Scientist: A loop proline stands out at this site on an archaeal PRC-barrel domain-containing protein.

The target sequence, possibly a single domain, is MDKEQVRMAIFGREILGNVVVDRTGAVMGSLIDLSFDLNTGLISELLVEVEAGLDPSALPFEHAGRSVKIPGTAVARIAENIHLNV

The starting binder, a nanobody, is QVQLVESGGGLVQAGGSLRLSCAASRRLSDFAGMAWFRQAPGKEREFVAKIFIVNDKTTYGDSVKGRFTISRDKGKNTVYLQMDSLKPEDTAVYYCAADLSLAGTGSPESYDYWGQGTQVTVSS

Computed backbone of the complex, before any changes:
């Protein structure tokens, strides 16, 4: 079925668990949670469980265990996957 | 095509300093990271330093930590390696490399582009 309407917004729960990919399409992991700036309401960070086989400490983002915090500013677009601009 | 060209190698006395440059034919923002590796004769290629383009976060190999600094200028397609307190053990060919994906393993095989190398020789 052809896409006839572009969605302008999405609820956060609809994208939890979605795959996060870098600019090349390589899988980084899956979205666990979102954080928001309490002053602006903008997405501050994505909490991402890093893909098996990747070392969270080797990525340029702050990590805790298997999870990393990716700045919201690194998101290029949200579709079936969450695409990073990096 | 991506070209990486190292410069700044040479002969230096132990305790001295040297600054390497790596000029890329494309904007650095096209890469996930830029790194320096080195290889002494008969040895495997050794990780030296990496800078991630997204936020300029840097990482270093244990043998050079505290002595070497990787950096870049904003708006230039050039990455630098400042090498201080040089030792004879730092003698090697130094290679610039770039990767496209954050999802690499950090080993040489995960880097997409390589320069030709520049020789650094540290005399006692």
């Amino acid at each position: 079925m052809d896409k006839e309407q572009v969605r302008m917004a999405i609820f956060g729960r609809e994208i939890l668990g979605n795959v996060v990919v870098d600019r090349t399409g390589a899988v980084m992991g899956s979205l666990i949670d979102l954080s928001f700036d309490l002053n602006t309401g903008l997405i501050s960070e994505l909490l991402v469980e890093v893909e098996a086989g990747l070392d969270p400490s080797a990525l340029p983002f702050e990590h805790a265990g298997r999870s990393v915090k990716i700045p919201g500013t690194a998101v290029a677009r949200i579709a079936e996957n969450i695409h990073l601009n990096v | 095509q991506v070209q990486l060209v190292e410069s700044g190698g040479g002969l230096v006395q132990a305790g001295g300093s040297l600054r390497l440059s790596c000029a890329a034919s494309r904007r650095l923002s096209d890469f996930a990271g830029m790194a320096w590796f080195r290889q002494a004769p008969g040895k495997e290629r050794e990780f030296v330093a990496k800078i991630f383009i997204v936020n300029d976060k840097t990482t270093y190999g244990d043998s050079v930590k505290g002595r070497f600094t990787i950096s870049r200028d904003k708006g230039k397609n050039t990455v630098y390696l400042q090498m201080d307190s040089l030792k004879p053990e730092d003698t090697a060919v130094y290679y610039c490399a770039a990767d496209l994906s954050l999802a690499g393993t950090g080993s040489p095989e995960s880097y997409d582009y390589w320069g030709q190398g520049t020789q650094v020789t540290v005399s006692s």

How do they meet, numbering each chain sequentially rather than by an antibody scheme?

Colleague: The structures and binding effects here are all predictions, not experimental findings. That proline, target Pro60, lies against Phe52, Val54 and Lys57 of the binder's CDR2 loop, while Asn55 hydrogen-bonds to its backbone. In CDR1, Ser29 and Asp30 form backbone hydrogen bonds to target Arg23. In CDR3, Ser101 and the Leu102 backbone bond to target Asp22. Leu102 also nestles among target Met28, Pro60, Phe61 and Val86, and binder Ala103 touches target Leu54.

Scientist: What happens to the binder with valine in place of Phe52, phenylalanine in place of Asn55 and asparagine in place of Ser101?

Colleague: A large predicted loss, with no reliable placement on the target. Contacts with target Pro60 and Asp22 are at stake together, so no single substitution can be blamed.

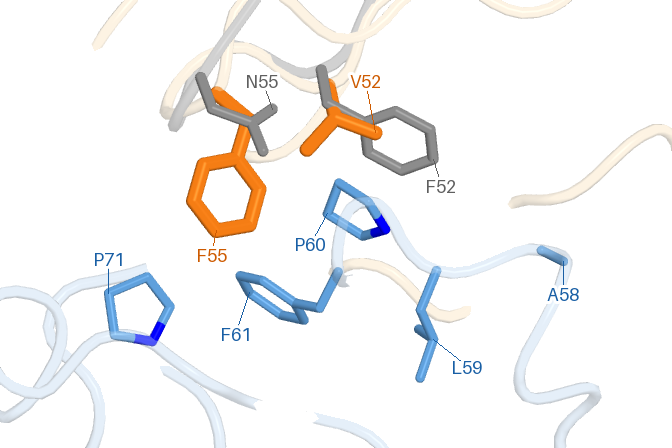
Positions 52 and 55 become valine and phenylalanine near target Pro60, overlaid on the parent's pose, with old side chains gray, new ones orange and target residues blue. Each close-up shows one of several predicted models, with close polar atoms joined by dashes; the text follows the consensus of the predictions, so the two can differ.

Scientist: And asparagine in place of Gly106?

Colleague: The predicted effect is neutral, so the parent sequence stays. Neither residue steadily touches the target from this CDR3 position, although binder Phe52 gains contact with target Leu59, and binder Leu102 with target Asp22.

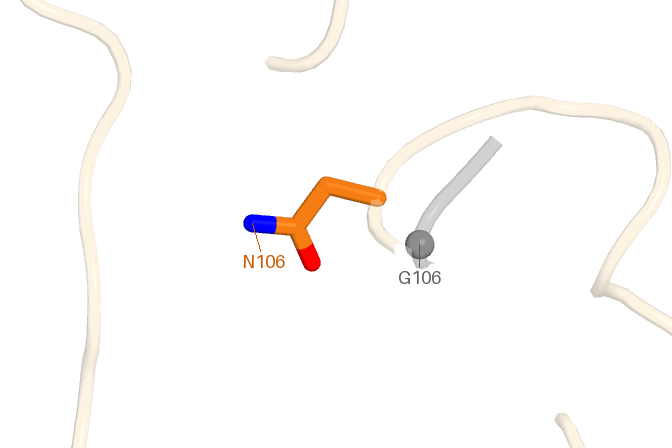
Asparagine in place of binder Gly106, with no target residue nearby.

Scientist: What about phenylalanine in place of Leu102?

Colleague: That is expected to reduce affinity. The ring keeps leucine's contacts and adds target Leu59, so contacts alone don't explain it. Perhaps a rigid ring fits this nonpolar patch less comfortably.

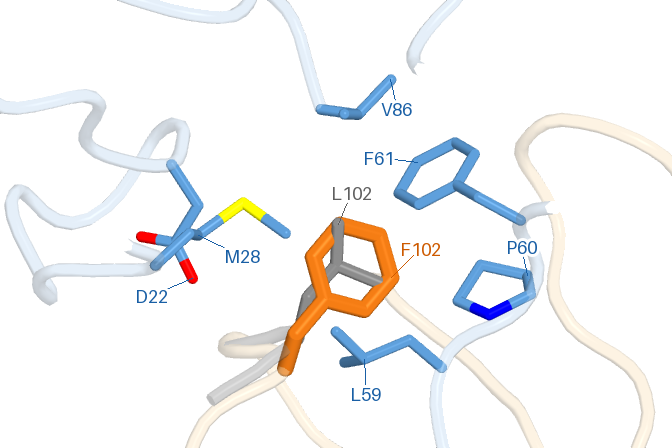
Phenylalanine in place of binder Leu102, among target Met28, Leu59, Phe61 and Val86.

Scientist: Suppose we combine asparagine in place of Ser29, tyrosine in place of both Phe31 and Leu100, and arginine in place of Ser101?

Colleague: The calculation strongly disfavors that mutant and settles on no clear complex. Phe31 and Leu100 only graze the target, whereas Ser101 bonds to target Asp22. Arginine may be too bulky there despite its complementary charge, but its effect isn't isolated.

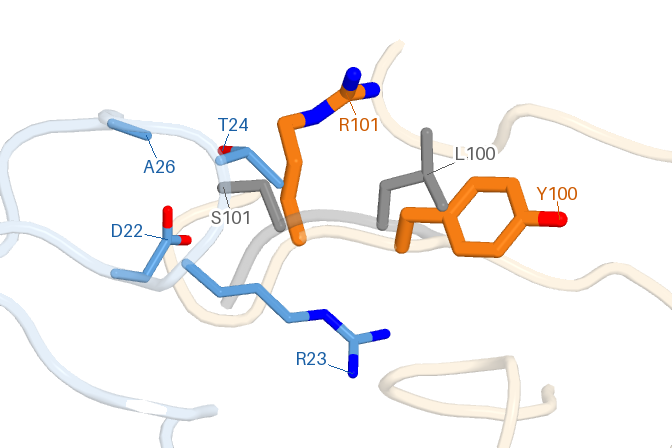
Tyrosine in place of binder Leu100 and arginine in place of Ser101, near target Asp22 and Thr24.

Scientist: What does isoleucine in place of Ser101 do alone?

Colleague: It makes binding far less likely, by the model, and leaves the docking uncertain. Isoleucine has no hydroxyl to offer target Asp22 and probably crowds that charged group with hydrocarbon.

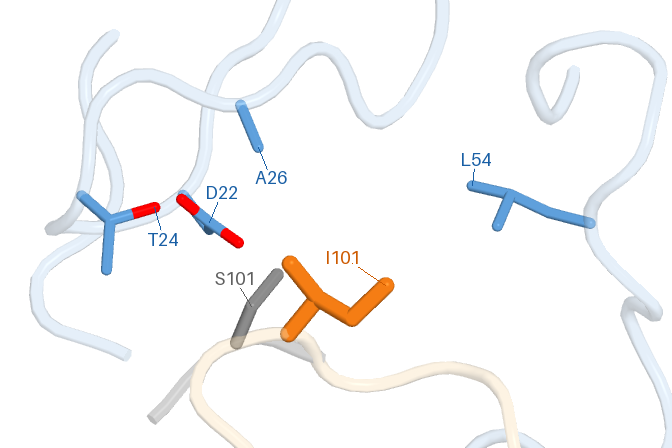
Isoleucine in place of binder Ser101, near target Asp22 and Thr24.

Scientist: And asparagine in place of Leu102?

Colleague: The predicted effect is strongly negative, with no dependable pose. Asparagine is close to leucine in size, so its polarity is the likely problem against target Met28, Phe61 and Val86.

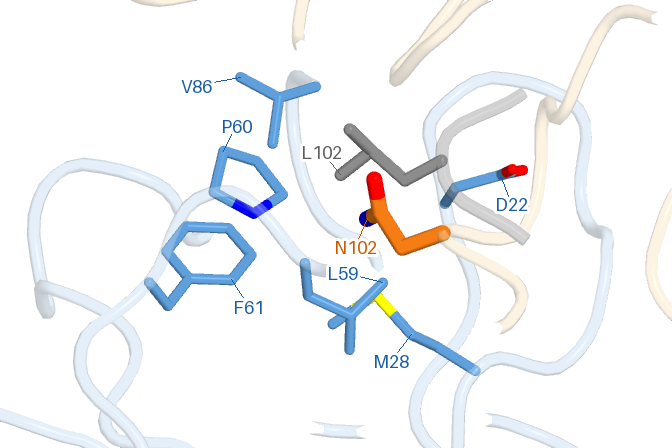
Asparagine in place of binder Leu102, near target Met28, Phe61 and Val86.

Scientist: How about glutamine in place of Asn55, arginine in place of Asp99 and valine in place of Ala103?

Colleague: A predicted gain, and this becomes the parent sequence. Val103 keeps target Leu54 and reaches target Ala26 and Met28, plausibly burying more nonpolar surface. Gln55 rests against target Pro60 instead of hydrogen-bonding to it, binder Val54 leaves that proline, and Arg99 has no steady partner. The credit can't be divided among them.

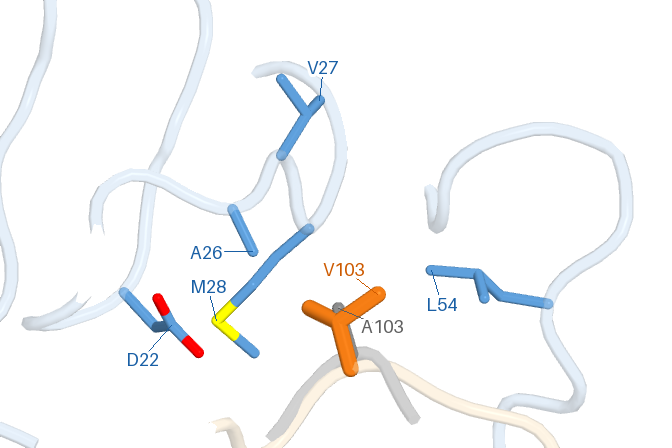
Valine in place of binder Ala103, near target Ala26, Met28 and Leu54.

Scientist: Take proline in place of Ser29, tyrosine in place of Phe52, leucine in place of Val54 and isoleucine in place of Leu102.

Colleague: That is expected to reduce affinity sharply. Most contacts survive, and Tyr52 adds a hydrogen bond to the backbone of target Ala58. Ile102, however, gains packing against target Asp22 while losing target Val86. Its branching may fit poorly, though the other substitutions could contribute.

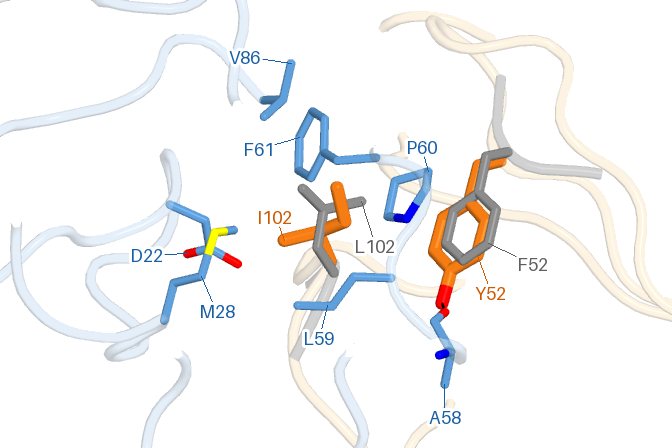
Tyrosine in place of binder Phe52 and isoleucine in place of Leu102, near target Ala58, Pro60 and Val86.

Scientist: What of tryptophan in place of Phe52, tyrosine in place of Leu100 and alanine in place of Ser101?

Colleague: The mutant is far less likely to bind, by the model, and has no trustworthy pose. Serine touches target Thr24 and bonds to target Asp22. Alanine cannot make that bond, a plausible cause that this combination doesn't isolate.

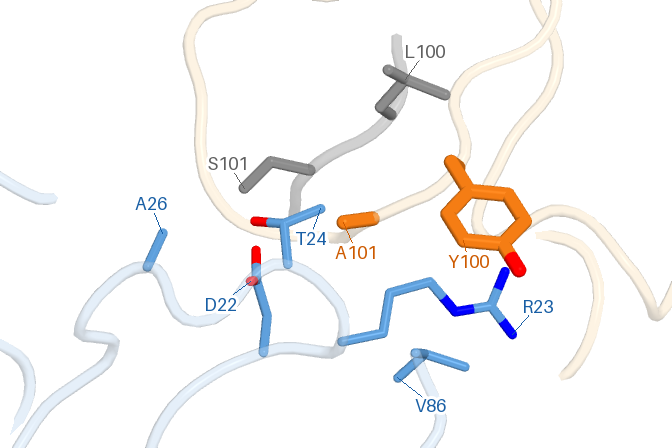
Tyrosine in place of binder Leu100 and alanine in place of Ser101, near target Asp22 and Thr24.

Scientist: Consider phenylalanine in place of Val54, histidine in place of Lys57, and lysine in place of both Gln55 and Leu102.

Colleague: A large predicted loss, without a convincing complex. The original residues all lie against target Pro60 or Val86. Burying lysine's charge in leucine's nonpolar seat is probably costly, but the CDR2 substitutions may matter too.

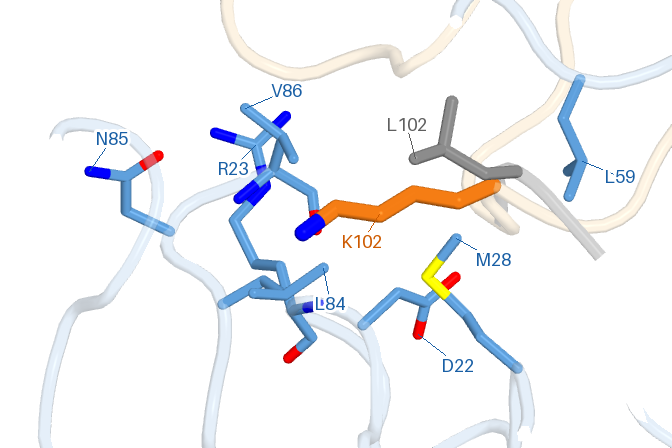
Lysine in place of binder Leu102, overlaid on the parent's pose near target Asp22, Met28 and Val86.

Scientist: And leucine in place of Ser101?

Colleague: It is heavily disfavored by the calculation, and the binder's placement is unresolved. As with isoleucine, the hydroxyl is gone, suggesting that target Asp22 needs a small hydrogen-bond donor here.

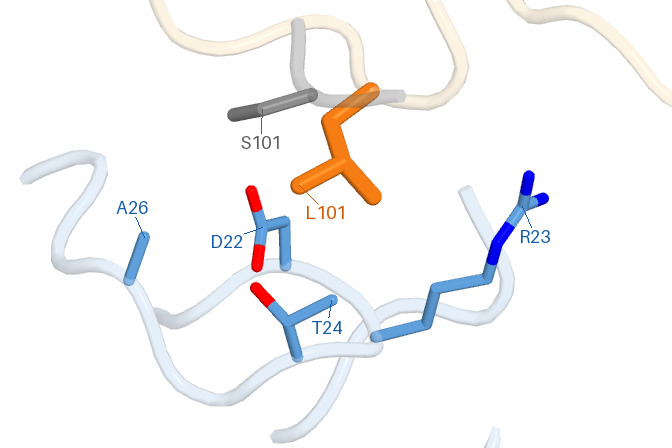
Leucine in place of binder Ser101, near target Asp22 and Thr24.

Scientist: What does tryptophan in place of Phe52 do alone?

Colleague: It is expected to enhance affinity and joins the parent sequence. The broader ring still meets target Pro60, perhaps covering it better, and binder Leu102 gains packing against target Asp22. The earlier tryptophan mutant therefore probably suffers from its other substitutions.

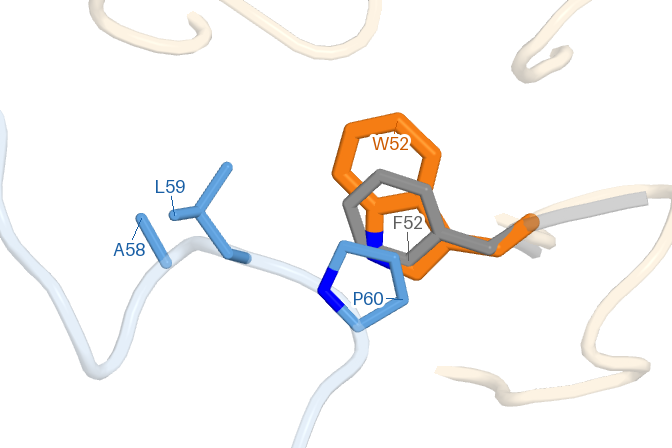
Tryptophan in place of binder Phe52, beside target Ala58, Leu59 and Pro60.

Scientist: How about aspartate in place of Ser29?

Colleague: Predicted binding is essentially unchanged, so serine stays. The hydrogen bond to target Arg23 persists, as makes sense for one formed through the backbone.

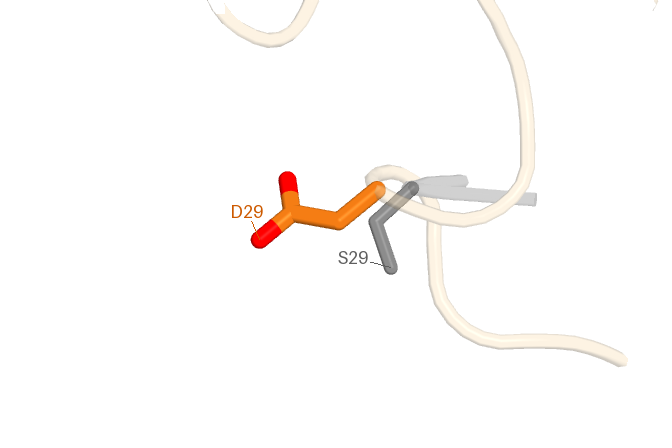
Aspartate in place of binder Ser29, with no target residue close enough to draw.

Scientist: Now isoleucine in place of Trp52, methionine in place of Gln55, valine in place of Leu102 and leucine in place of Val103?

Colleague: The predicted effect is strongly negative. Val102 loses target Asp22, Met28 and Phe61 and bonds backbone to backbone with target Val86. Leu103 trades target Leu54 for Asp22, and Met55 moves to target Phe61 and Pro71, while Ile52 stays on target Pro60. The whole interface seems to shift, with no single cause identifiable.

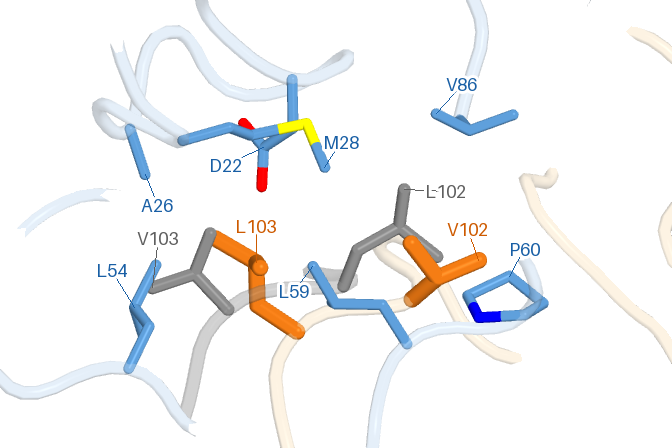
Valine in place of binder Leu102 and leucine in place of Val103, near target Asp22, Met28 and Val86.

Scientist: What about isoleucine in place of Ala32, glutamine in place of Val54, lysine in place of Leu102 and phenylalanine in place of Gly104?

Colleague: By the model, binding is much less likely, and no firm pose emerges. Nonpolar partners of target Val86 turn polar or charged, while added bulk at positions that only brush target Arg23 and Leu54 might also interfere.

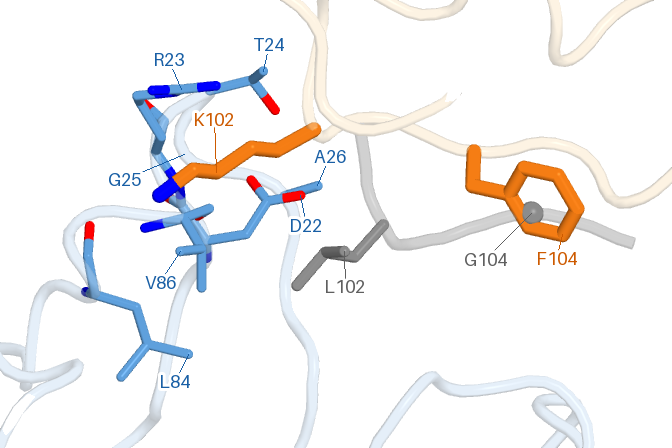
Lysine in place of binder Leu102 and phenylalanine in place of Gly104, overlaid on the parent's pose near target Asp22 and Val86.

Scientist: And glutamate in place of Asp30, phenylalanine in place of Trp52 and histidine in place of Leu102?

Colleague: A large predicted loss, with the docking in doubt. This gives up the favored tryptophan on target Pro60 and offers a polar ring to leucine's nonpolar patch, and both probably hurt.

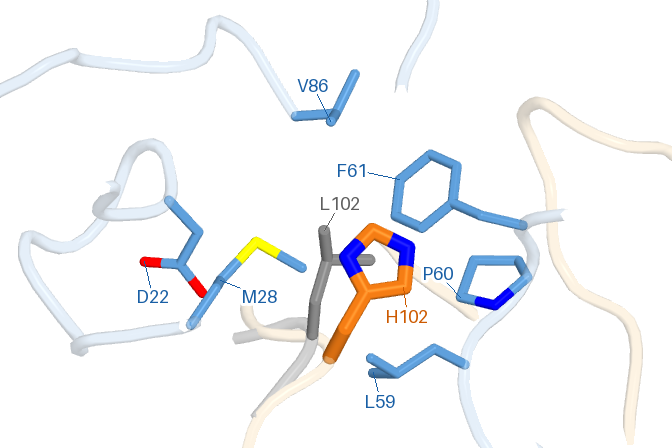
Histidine in place of binder Leu102, near target Met28, Pro60, Phe61 and Val86.

Scientist: Suppose we combine aspartate in place of Ser29, glutamate in place of Asp30, asparagine in place of Gly106 and threonine in place of Ser110?

Colleague: The calculation favors this mutant, making it the parent sequence. Contacts don't explain why: Asp29 keeps the backbone bond to target Arg23, Glu30 only skims that arginine, and Asn106 and Thr110 have no steady partners. Charge attraction might help, but Asp29 alone is neutral in effect, as is Asn106 in the starting binder.

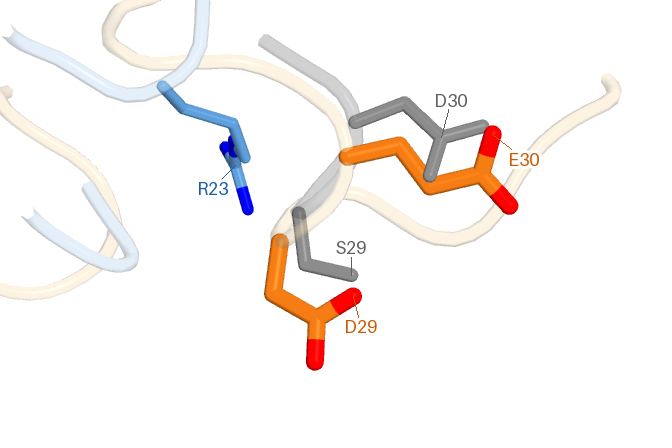
Aspartate in place of binder Ser29 and glutamate in place of Asp30, near target Arg23.

Scientist: What about glutamate in place of Asp29?

Colleague: There is no clear predicted gain or loss, so aspartate stays. The charge and backbone bond remain, and binder Phe31 adds a backbone bond to target Arg23 without evident benefit.

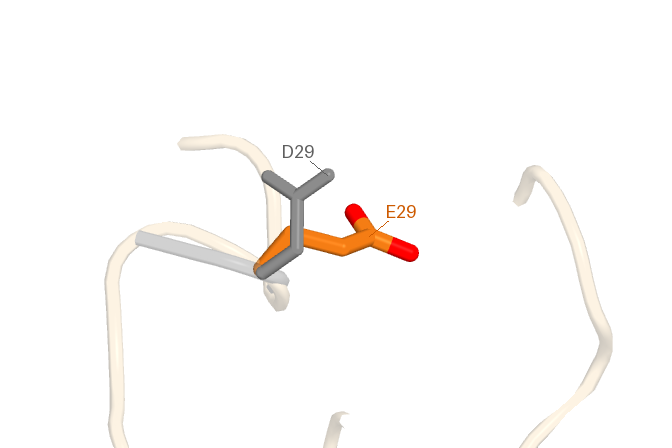
Glutamate in place of binder Asp29, with no target residue close enough to draw.

Scientist: And aspartate in place of Phe31?

Colleague: The predicted effect is negative, so phenylalanine stays. Either residue only grazes target Arg23, and binder Glu30 gains a backbone bond to it, so contacts leave the loss unexplained. The ring may support CDR1's shape.

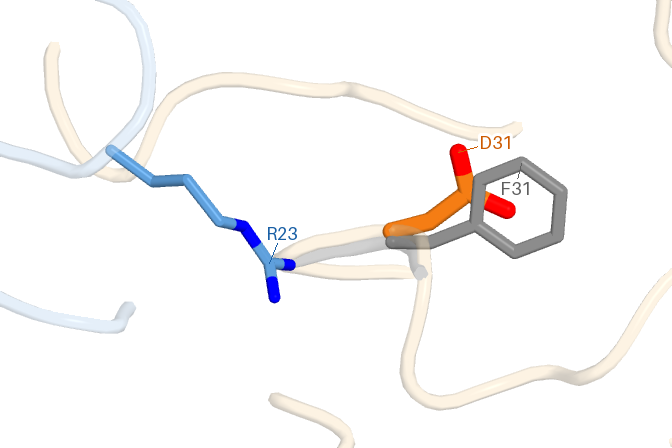
Aspartate in place of binder Phe31, near target Arg23.

Scientist: Which design comes out best overall?

Colleague: The binder carrying Asp29, Glu30, Trp52, Gln55, Arg99, Val103, Asn106 and Thr110. By the model, it is far more likely to bind than the start, and its interface is confidently predicted.

Its sequence is QVQLVESGGGLVQAGGSLRLSCAASRRLDEFAGMAWFRQAPGKEREFVAKIWIVQDKTTYGDSVKGRFTISRDKGKNTVYLQMDSLKPEDTAVYYCAARLSLVGTNSPETYDYWGQGTQVTVSS

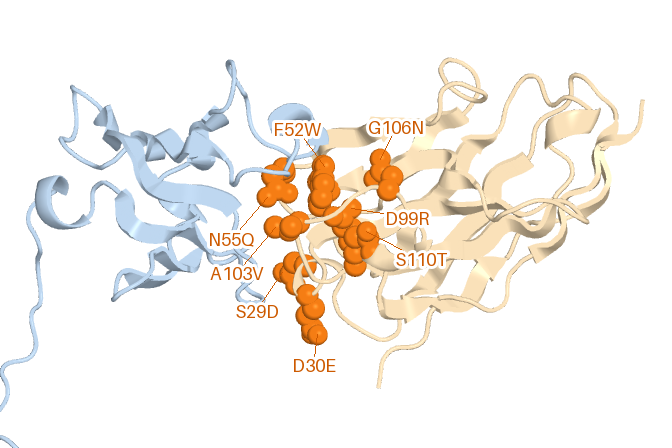
The final complex, with the target pale blue, the binder pale orange and side chains differing from the start as orange spheres.

Scientist: So what does this target want from a binder?

Colleague: The predictions favor a small hydrogen-bond donor, serine, at binder position 101 for target Asp22, and leucine at 102 against target Met28, Pro60, Phe61 and Val86. They favor a broad aromatic ring at binder position 52, where tryptophan shares target Pro60 with binder Gln55 and Lys57. Valines at binder positions 54 and 103 cover target Val86 and Leu54, though Val103 is favored only as part of a combination, as are the acidic binder residues 29 and 30 near target Arg23. The predictions argue against bulky nonpolar residues at 101, polar, charged or differently shaped ones at 102, and aspartate at 31.